Student: The target is a cupin domain-containing protein from candidate division WOR-3 bacterium, and the binder is an antibody Fv.
Target sequence: MKIKKIEEVKPEIPQMPGTKNVTIQWLFTKNDGAPHYAMRLFTIKPGGEIPVHSHTDMEHEILIIEGEAMMKDGISEVLVKRGDALLILPNEKHGFTNNSNIPFRFICVIPLLK
Starting VH and VL, each numbered straight through from its own first residue: VH: QVQLQESGPGLVKPSETLSLTCTVSGGSFSSGYFYLGWIRQPPGKGLEWIGSITTTGRTNYNPSLKSRVTISVDTSKNQFSLKMNSMTAADTAVYYCARSGAEKLYRGTYRRTLNFSYWGQGTLVTVSS VL: QSALTQPPSVSGAPGQRVAISCTGSSADTGSYNYIHWYQQLPRTAPKLLIYGDNYRPSGVPDRFSGSQSGTSASLVITGLQPEDEADYFCQSYDVNTHIWVFGTGTKVTVL

A model of the two together, with the target as the first chain:
Amino acid sequence: MKIKKIEEVKPEIPQMPGTKNVTIQWLFTKNDGAPHYAMRLFTIKPGGEIPVHSHTDMEHEILIIEGEAMMKDGISEVLVKRGDALLILPNEKHGFTNNSNIPFRFICVIPLLK
Amino acid sequence: QVQLQESGPGLVKPSETLSLTCTVSGGSFSSGYFYLGWIRQPPGKGLEWIGSITTTGRTNYNPSLKSRVTISVDTSKNQFSLKMNSMTAADTAVYYCARSGAEKLYRGTYRRTLNFSYWGQGTLVTVSS
Amino acid sequence: QSALTQPPSVSGAPGQRVAISCTGSSADTGSYNYIHWYQQLPRTAPKLLIYGDNYRPSGVPDRFSGSQSGTSASLVITGLQPEDEADYFCQSYDVNTHIWVFGTGTKVTVL
């Protein structure tokens, strides 16, 4: 069993291009011995953005833990906020814009492929 | 079902302020979460987005018009309005109001589309001395 | 500011296929969402015709179709009918600037 405090996991800039004021914290991944899933914490500062994008071979399971943002799928958008859970299937376009004055934070679980 | 109707003067003098109102029927602004827009079309020309407002009051304006445009919403009357200062002959156009689509997801939350699904019939505004 | 460029006009005989392009301007090197299409019949308001990847609102014939890739989109009309003579506009929402952008418009003439 492994236990981590969020504040002790170093925030990184996501590798995905076009993010604005976004950090990722890899809470658990293969390097921690996790065999099937990675758990990540994203933080989007006020005015920040994850641009609309998609993945062909993985789903995202998301829980919003702080703040609110506009989730965009390229055709529409919806305000998501603390307590909302999201399932984003393979090939579904998605992005987030934080138009608020507080941080937007969500847990994102993805499968480890191969 | 959803219907939009523009109202306001058809004639405006140069340098004066245009004031238009759009009345939306077939749904409540207080329970909706959609974009409301003003779009104009000069005679024989294309469509130009003037600005938009959400039912919560957040506005965005065409940068070329921003300095002289104000859009507001009155959710109790299911209305939103356009004010445009310093009108010139170049502002002669048909003015449309429009609304995005919306889908209810659960109580108090809607998905709104990034297009204009509903349009008013338009009102011609002529700027003439 | 951002603009979507369309050909000013296209024409075809009844039963033919016409295509209308919609491309981002070089001044708008930012981002795209889906391209939506509107039909405007003479002296009427625009009507949503195609949205997203290729969705048709109820009542739009299947001879209208859309496609898009990157900074460009296309509206295709197959089996052209006299009632398809209209102006056609594309539209996007810019995710970086939060502004709505209409294309320059294309007049379709049925010969």
């Amino acid at each position: 069993m492994k236990i981590k405090k969020i504040e002790e996991v170093k925030p990184e800039i996501p590798q995905m291009p076009g993010t604005k004021n976004v950090t990722i914290q890899w809470l658990f991944t293969k390097n921690d011995g996790a065999p099937h899933y990675a758990m990540r914490l994203f933080t989007i500062k006020p005015g920040g953005e994850i641009p609309v994008h998609s993945h062909t071979d993985m789903e995202h399971e998301i829980l919003i833990i702080e703040g609110e943002a506009m989730m965009k799928d390229g055709i529409s958008e919806v305000l998501v906020k603390r307590g909302d859970a999201l399932l984003i299937l393979p090939n579904e376009k998605h992005g987030f814009t934080n138009n608020s004055n507080i941080p937007f934070r969500f847990i994102c679980v993805i499968p480890l492929l191969k | 079902q959803v219907q939009l109707q523009e109202s306001g003067p058809g004639l405006v003098k140069p340098s004066e302020t245009l004031s238009l109102t759009c009345t939306v029927s077939g749904g409540s602004f207080s329970s909706g979460y959609f974009y409301l827009g003003w779009i104009r079309q000069p005679p024989g020309k294309g469509l130009e987005w003037i600005g938009s407002i959400t039912t919560t009051g957040r506005t965005n304006y065409n940068p070329s018009l921003k300095s002289r445009v104000t859009i507001s919403v009155d959710t109790s009357k299911n209305q939103f309005s356009l004010k445009m200062n310093s009108m010139t002959a170049a502002d002669t156009a048909v003015y449309y109001c429009a609304r995005s689509g919306a889908e209810k997801l659960y109580r108090g939350t809607y998905r709104r589309t990034l297009n204009f699904s509903y349009w008013g019939q338009g009102t011609l505004v002529t700027v003439s001395s | 500011q951002s603009a979507l460029t369309q050909p000013p006009s296209v024409s075809g005989a009844p039963g033919q296929r016409v295509a209308i392009s919609c491309t981002g301007s070089s001044a708008d090197t930012g981002s795209y969402n889906y391209i939506h299409w509107y039909q405007q019949l003479p002296r009427t308001a625009p009507k949503l015709l195609i949205y997203g990847d290729n969705y048709r609102p109820s009542g739009v014939p299947d001879r209208f179709s859309g496609s898009q890739s990157g900074t460009s989109a296309s509206l295709v009309i197959t089996g052209l009918q006299p009632e398809d003579e209209a102006d056609y506009f594309c539209q996007s929402y810019d995710v970086n600037t939060h502004i709505w952008v209409f294309g320059t418009g294309t007049k379709v003439t049925v010969l």
All the structures and binding outcomes we discuss are calculated predictions, not laboratory measurements. The first step makes Y35N in the VH. What does Tyr35 do, and how does Asn fare?

Tutor: Y35N ranks worse, so the starting design remains the template. Tyr35 sits in CDR-H1, where it hydrogen-bonds to the target's Glu77 and packs against it. With Asn35 the model can't place the residue reliably, so no replacement contacts can be read. Asn is polar too, but it has no aromatic ring, and losing that packing surface is a likely reason for the drop.

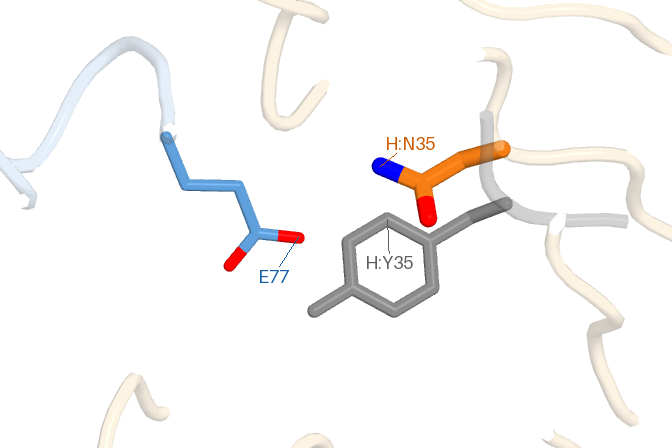
Y35N in the VH, with the old side chain in gray, the new one in orange and the target's Glu77 in blue. Here and below, any dashes link polar atoms that lie close in one sampled model; the description keeps to bonds found in a majority of the models.

Student: The next step changes two CDR-H3 residues of the VH together, R112D and L114R. What do they face, and what happens?

Tutor: The pair is predicted to bind worse than the template, and neither mutation is kept. In the template, Arg112 forms a salt bridge with the target's Glu77, packs on it, and shares a backbone-to-backbone hydrogen bond with it. Leu114 packs across Gly74, Ile75, Ser76 and Glu77, and its backbone hydrogen-bonds to that of Ile75. Neither new residue is positioned with confidence. R112D sets a negative charge near the negative Glu77, which probably hurts, but the step can't divide the blame between the two.

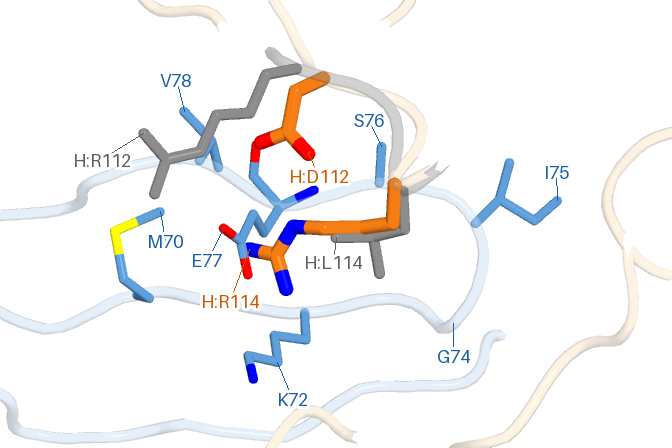
R112D and L114R in the VH, laid onto the earlier design's pose, near the target's Gly74, Ile75, Ser76 and Glu77.

Student: Now R112I is made alone, again in the VH. Does a greasy side chain work beside Glu77?

Tutor: Predicted affinity stays about level, so the template keeps Arg112. Ile112 gives up the salt bridge and the packing on the target's Glu77, yet its backbone hydrogen bond to that residue remains. Elsewhere, VL Tyr32 gains a hydrogen bond to the backbone of the target's Ser54, and VL His98 gains one to Glu49. Those gains may offset the lost charge pair.

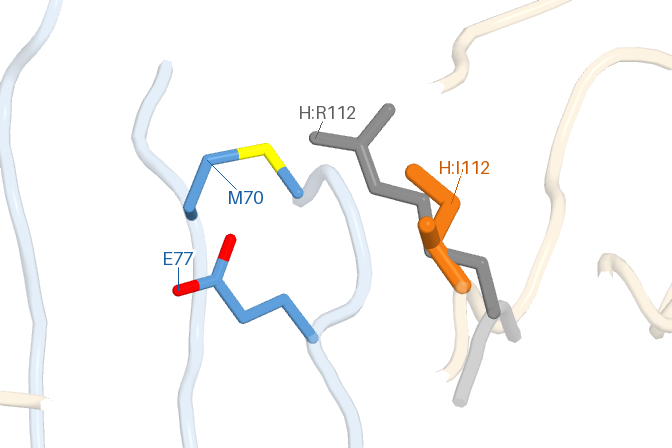
R112I in the VH, shown with the target's Met70 and Glu77.

Student: Moving to the light chain, Y34Q changes a CDR-L1 residue. What is Tyr34 touching?

Tutor: Y34Q is a poorer predicted binder, and the template is unchanged. Tyr34 packs on three loop residues of the target: Gly74, Ile75 and Lys93. Gln34 has no dependable position in the model. Gln is polar and lacks a ring, so it probably covers this patch less well than Tyr.

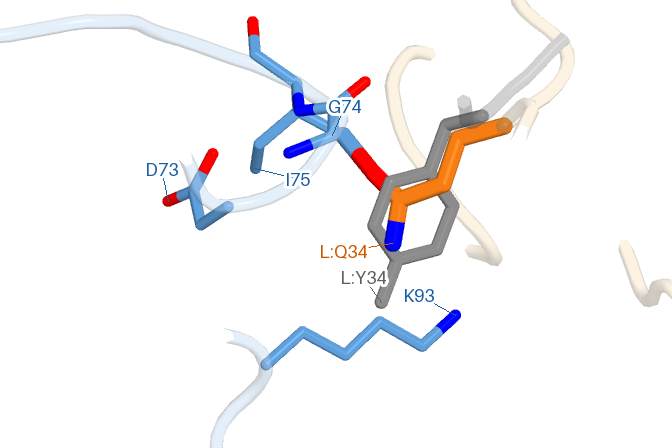
Y34Q in the VL, near the target's Asp73, Gly74, Ile75 and Lys93.

Student: Next come two VH mutations at once: Y33K in CDR-H1 and L114Q in CDR-H3. How does the combination do?

Tutor: It is predicted to destabilize the complex, so both are dropped. Tyr33 packs on the target's Met70 and Leu79, two nonpolar strand residues, while Leu114 covers the stretch from Gly74 to Glu77. The model is unsure where either replacement goes. Both swaps put a more polar side chain where a nonpolar or aromatic one had been packing, which may be the trouble, though their separate effects are unknown.

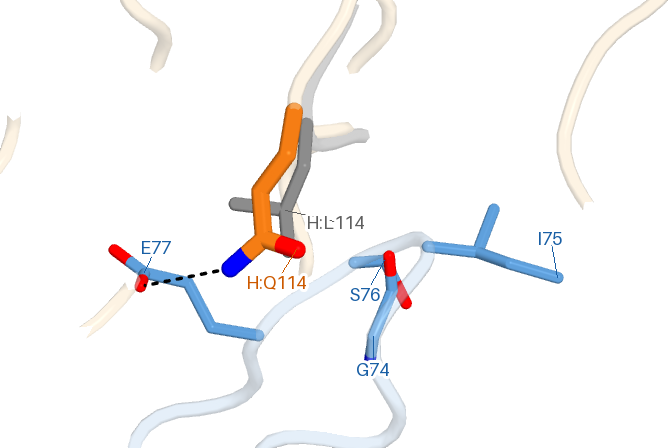
L114Q in the VH, beside the target's Gly74, Ile75, Ser76 and Glu77.

Student: What about L114I in the VH together with Y51L in the VL? Both new residues are still hydrophobic.

Tutor: Even so, the double mutant ranks worse than the template, which stays in place. Leu114 has the broad contacts already described, and Tyr51, a VL framework residue, packs on the target's Ile75. Neither Ile114 nor Leu51 is confidently placed. Hydrophobicity is largely kept, so its loss is not an obvious explanation, and the contacts don't show which mutation matters more.

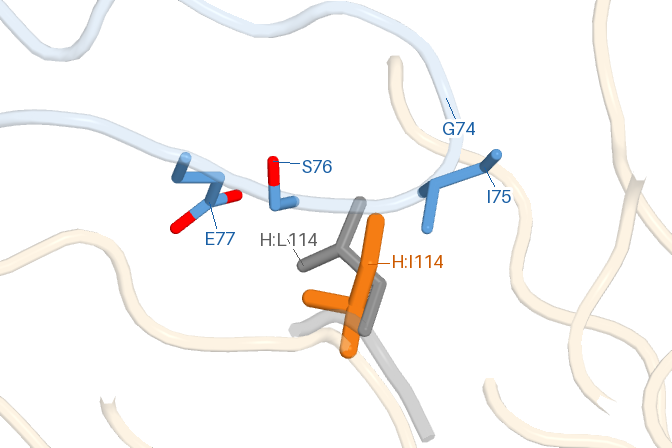
L114I in the VH, with the target's Gly74, Ile75, Ser76 and Glu77.

Student: The same VH position is now changed by itself, with L114Y. What does an aromatic residue do there?

Tutor: L114Y ranks better and becomes the new template. Tyr114 retains the packing on the target's Gly74, Ile75, Ser76 and Glu77, along with the backbone hydrogen bond to Ile75. It also adds a hydrogen bond to Glu77. A side chain that is both aromatic and able to hydrogen-bond plausibly suits a patch where Ile75 lies close to a charged Glu.

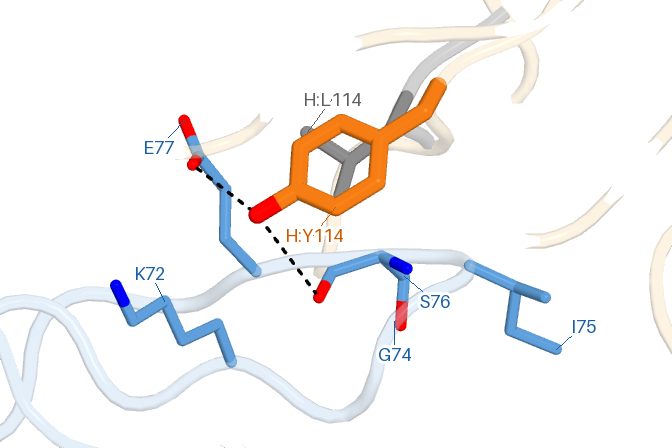
L114Y in the VH, with the target's Lys72, Gly74, Ile75, Ser76 and Glu77.

Student: With Tyr114 in the template, the neighboring VH mutation is T113F. What is Thr113 contributing, and what does Phe do?

Tutor: Predicted affinity rises, and Phe113 joins the template. Thr113, in CDR-H3, makes only slight contact with the target's Ile75 and Ser76, whereas Phe113 packs firmly on both. Nearby, VH Arg111 gains a salt bridge with the target's Asp73 and a hydrogen bond to Ser76. The larger hydrophobic surface against Ile75 is a reasonable explanation, perhaps helped by Arg111's new contacts.

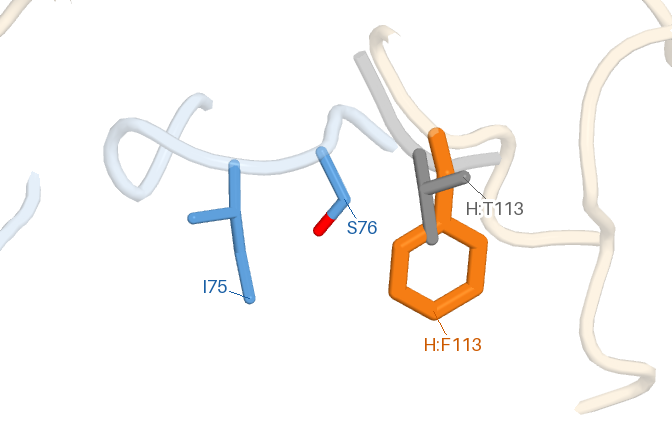
T113F in the VH, next to the target's Ile75 and Ser76.

Student: The following step pairs T109I in CDR-H3 of the VH with N96S in CDR-L3 of the VL. Do these residues touch the target much?

Tutor: Hardly, yet the pair is a better predicted binder, and both mutations enter the template. Thr109 lightly touches the target's Val78 and Leu79; Ile109 lightly touches Val78 and Asp84. Asn96 has a marginal contact with Glu49, and Ser96 has no lasting one. These contacts don't account for the gain, and the two mutations can't be credited separately.

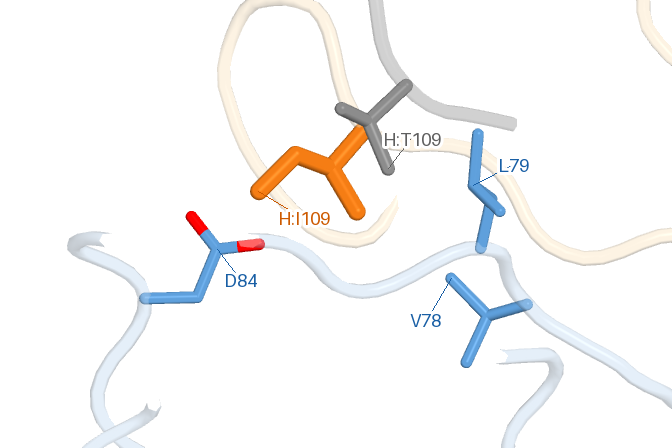
T109I in the VH, near the target's Val78, Leu79 and Asp84.

Student: Back at VH position 114, Y114R replaces the Tyr of the current template. Could a positive charge pair with Glu77?

Tutor: It does form that salt bridge, but Y114R ranks far worse, and the template keeps Tyr114. By this point Tyr114 also hydrogen-bonds to the backbone of the target's Ser76, in addition to its earlier contacts. Arg114 still packs on Ile75 and keeps the backbone hydrogen bond there, but it loses the packing on Gly74, Ser76 and Glu77. One charge pair apparently doesn't make up for the aromatic ring's wider coverage.

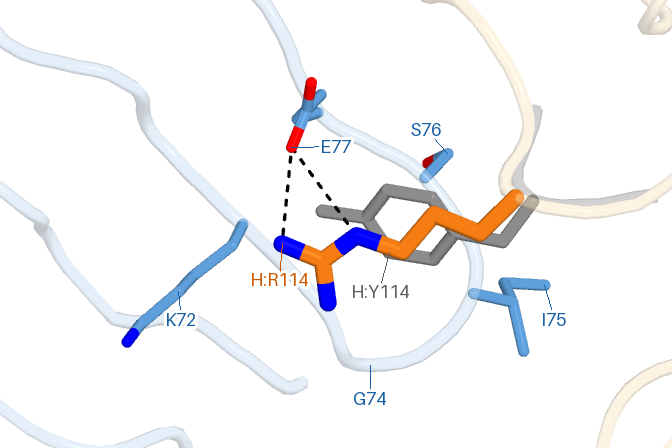
Y114R in the VH, with the target's Lys72, Gly74, Ile75, Ser76 and Glu77.

Student: R112I now returns in the VH, this time on the newer template and alongside N54S in CDR-L2 of the VL. What changes?

Tutor: The overall prediction barely moves, so neither mutation is adopted. Ile112 again loses the salt bridge and packing on the target's Glu77 while holding its backbone hydrogen bond. VL residue 54 has no stable target contact as either Asn or Ser. In the VH, Tyr33 gains a hydrogen bond to Glu77, Arg58 packs on the target's Asn99, and Arg111 packs on Val78. These may compensate for what Arg112 gave up.

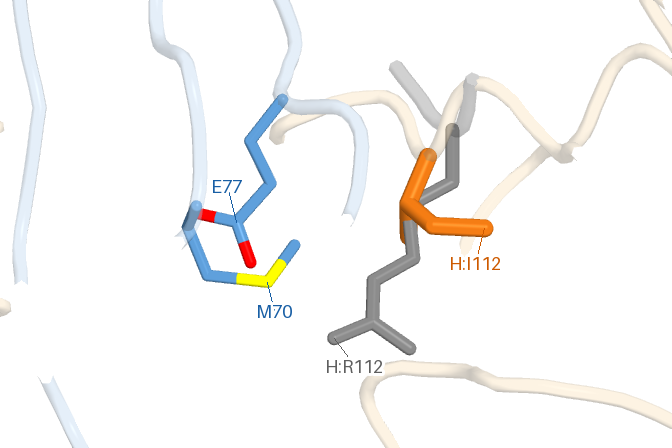
R112I in the VH on the newer template, with the target's Met70 and Glu77.

Student: And R112V, with no other mutation?

Tutor: It comes out roughly equal to the template, which is left as it was. Like Ile, Val112 keeps only the backbone hydrogen bond to the target's Glu77. VH Tyr33 again gains a hydrogen bond to Glu77, and VH Arg58 now forms a salt bridge with it as well as packing on Asn99. Another Arg taking over the pairing with Glu77 could explain why the loss costs so little.

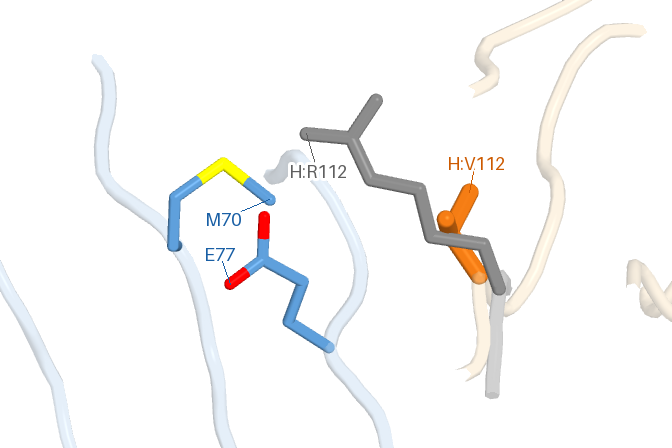
R112V in the VH, with the target's Met70 and Glu77.

Student: The next step combines R111W in CDR-H3 of the VH with Y34D in CDR-L1 of the VL. What do those two residues hold onto?

Tutor: The combination is predicted to bind much worse, and the template stands. Arg111 has its salt bridge with the target's Asp73, plus a hydrogen bond to Ser76 and packing on it. Tyr34 packs on Gly74, Ile75 and Lys93 and now hydrogen-bonds to Lys93 too. Neither Trp111 nor Asp34 can be located confidently. R111W removes the positive charge facing Asp73, a probable cost, but the share due to each mutation is unknown.

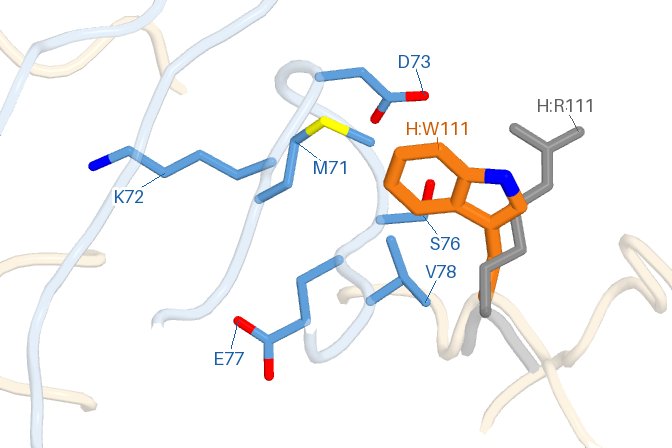
R111W in the VH, with the target's Asp73, Ser76, Glu77 and Val78 among the residues drawn.

Student: In CDR-L1 of the VL, S31Y adds a ring where Ser31 has no steady target contact. Does it find one?

Tutor: It does, but the ranking is about the same, so Ser31 stays in the template. Tyr31 packs on the target's Lys93. The likely inference is that this extra contact adds little, perhaps because VL Tyr32 and Tyr34 already pack on that Lys.

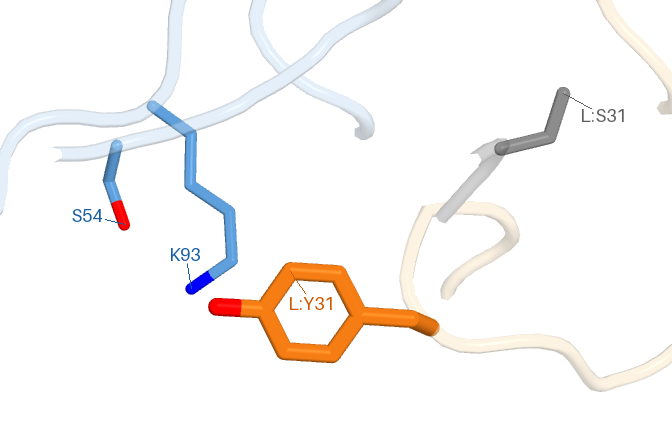
S31Y in the VL, with the old binder laid onto the new pose, near the target's Ser54 and Lys93.

Student: R112K keeps the positive charge at VH position 112. How does Lys compare with Arg?

Tutor: Lys is predicted to destabilize the complex relative to the template, so Arg112 is retained. The puzzle is that Lys112 preserves every listed contact with the target's Glu77: the salt bridge, the packing and the backbone hydrogen bond. VH Arg58 even adds a salt bridge to the same residue. The contacts leave this result unexplained.

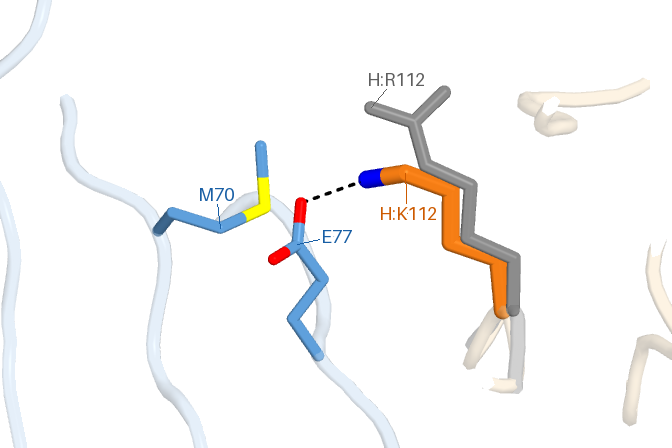
R112K in the VH, with the target's Met70 and Glu77.

Student: One more combination: R112I in the VH with Y32G in CDR-L1 of the VL. What does removing the Tyr32 side chain do?

Tutor: Together they leave predicted affinity about where it was, and the template is not updated. Tyr32 packs on the target's Val52 and Lys93, while Gly32 only grazes Val52 and Gly74. Ile112 once more keeps just its backbone hydrogen bond to Glu77, and VH Arg111 gains packing on Val78. That gain may help balance the losses, though Y32G is never tested alone.

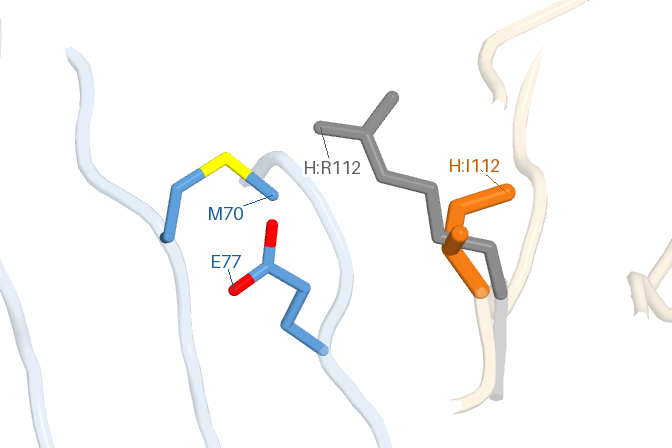
R112I in the VH, from the step that also carries Y32G in the VL, with the target's Met70 and Glu77.

Student: Which design is the overall best, then?

Tutor: It is the template carrying L114Y, T113F and T109I in the VH and N96S in the VL. It ranks far better than the starting design, though its modelled interface is only moderately confident.
Final VH and VL: VH: QVQLQESGPGLVKPSETLSLTCTVSGGSFSSGYFYLGWIRQPPGKGLEWIGSITTTGRTNYNPSLKSRVTISVDTSKNQFSLKMNSMTAADTAVYYCARSGAEKLYRGIYRRFYNFSYWGQGTLVTVSS VL: QSALTQPPSVSGAPGQRVAISCTGSSADTGSYNYIHWYQQLPRTAPKLLIYGDNYRPSGVPDRFSGSQSGTSASLVITGLQPEDEADYFCQSYDVSTHIWVFGTGTKVTVL

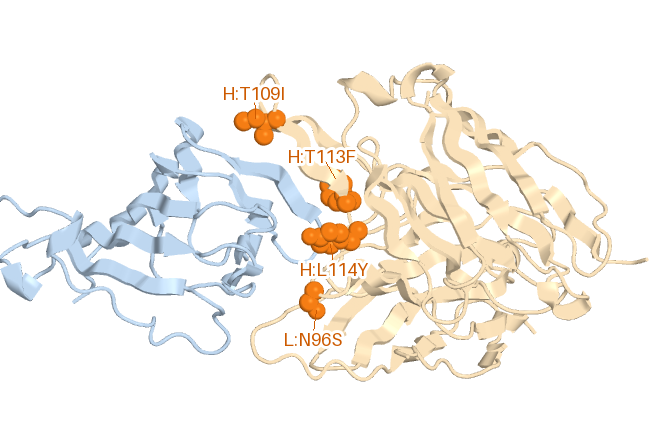
The whole final complex, with the target in pale blue, the binder in pale orange and the side chains that differ from the start as orange spheres.

Student: What does this target seem to want from a binder?

Tutor: The predictions favor a CDR-H3 that lays aromatic side chains over the target's Gly74 to Glu77 stretch. At VH 114, Tyr is the best residue tried: it beats Leu, and Arg in its place is far worse despite a salt bridge. Gln and Ile also appear in losing steps there, but only alongside other mutations. At VH 113, a large hydrophobic residue, Phe, is favored over Thr.

Around that center, the predictions favor keeping Tyr at VH 35 to meet Glu77, and Tyr at VL 34 to cover Gly74, Ile75 and Lys93. Asn at the first and Gln at the second each rank worse alone. Arg at VH 111 looks useful opposite Asp73, though its only replacement, Trp, is tested together with Y34D.

VH 112 is more forgiving: Ile and Val roughly match Arg, while Lys is worse for no visible reason. Asp, which would face Glu77 with a like charge, is best avoided, although it is only tried with L114R. More contact is not automatically better either, as the extra ring at VL 31 shows. The broader caution is against trading packing over Ile75 and its neighbors for a single charge pair.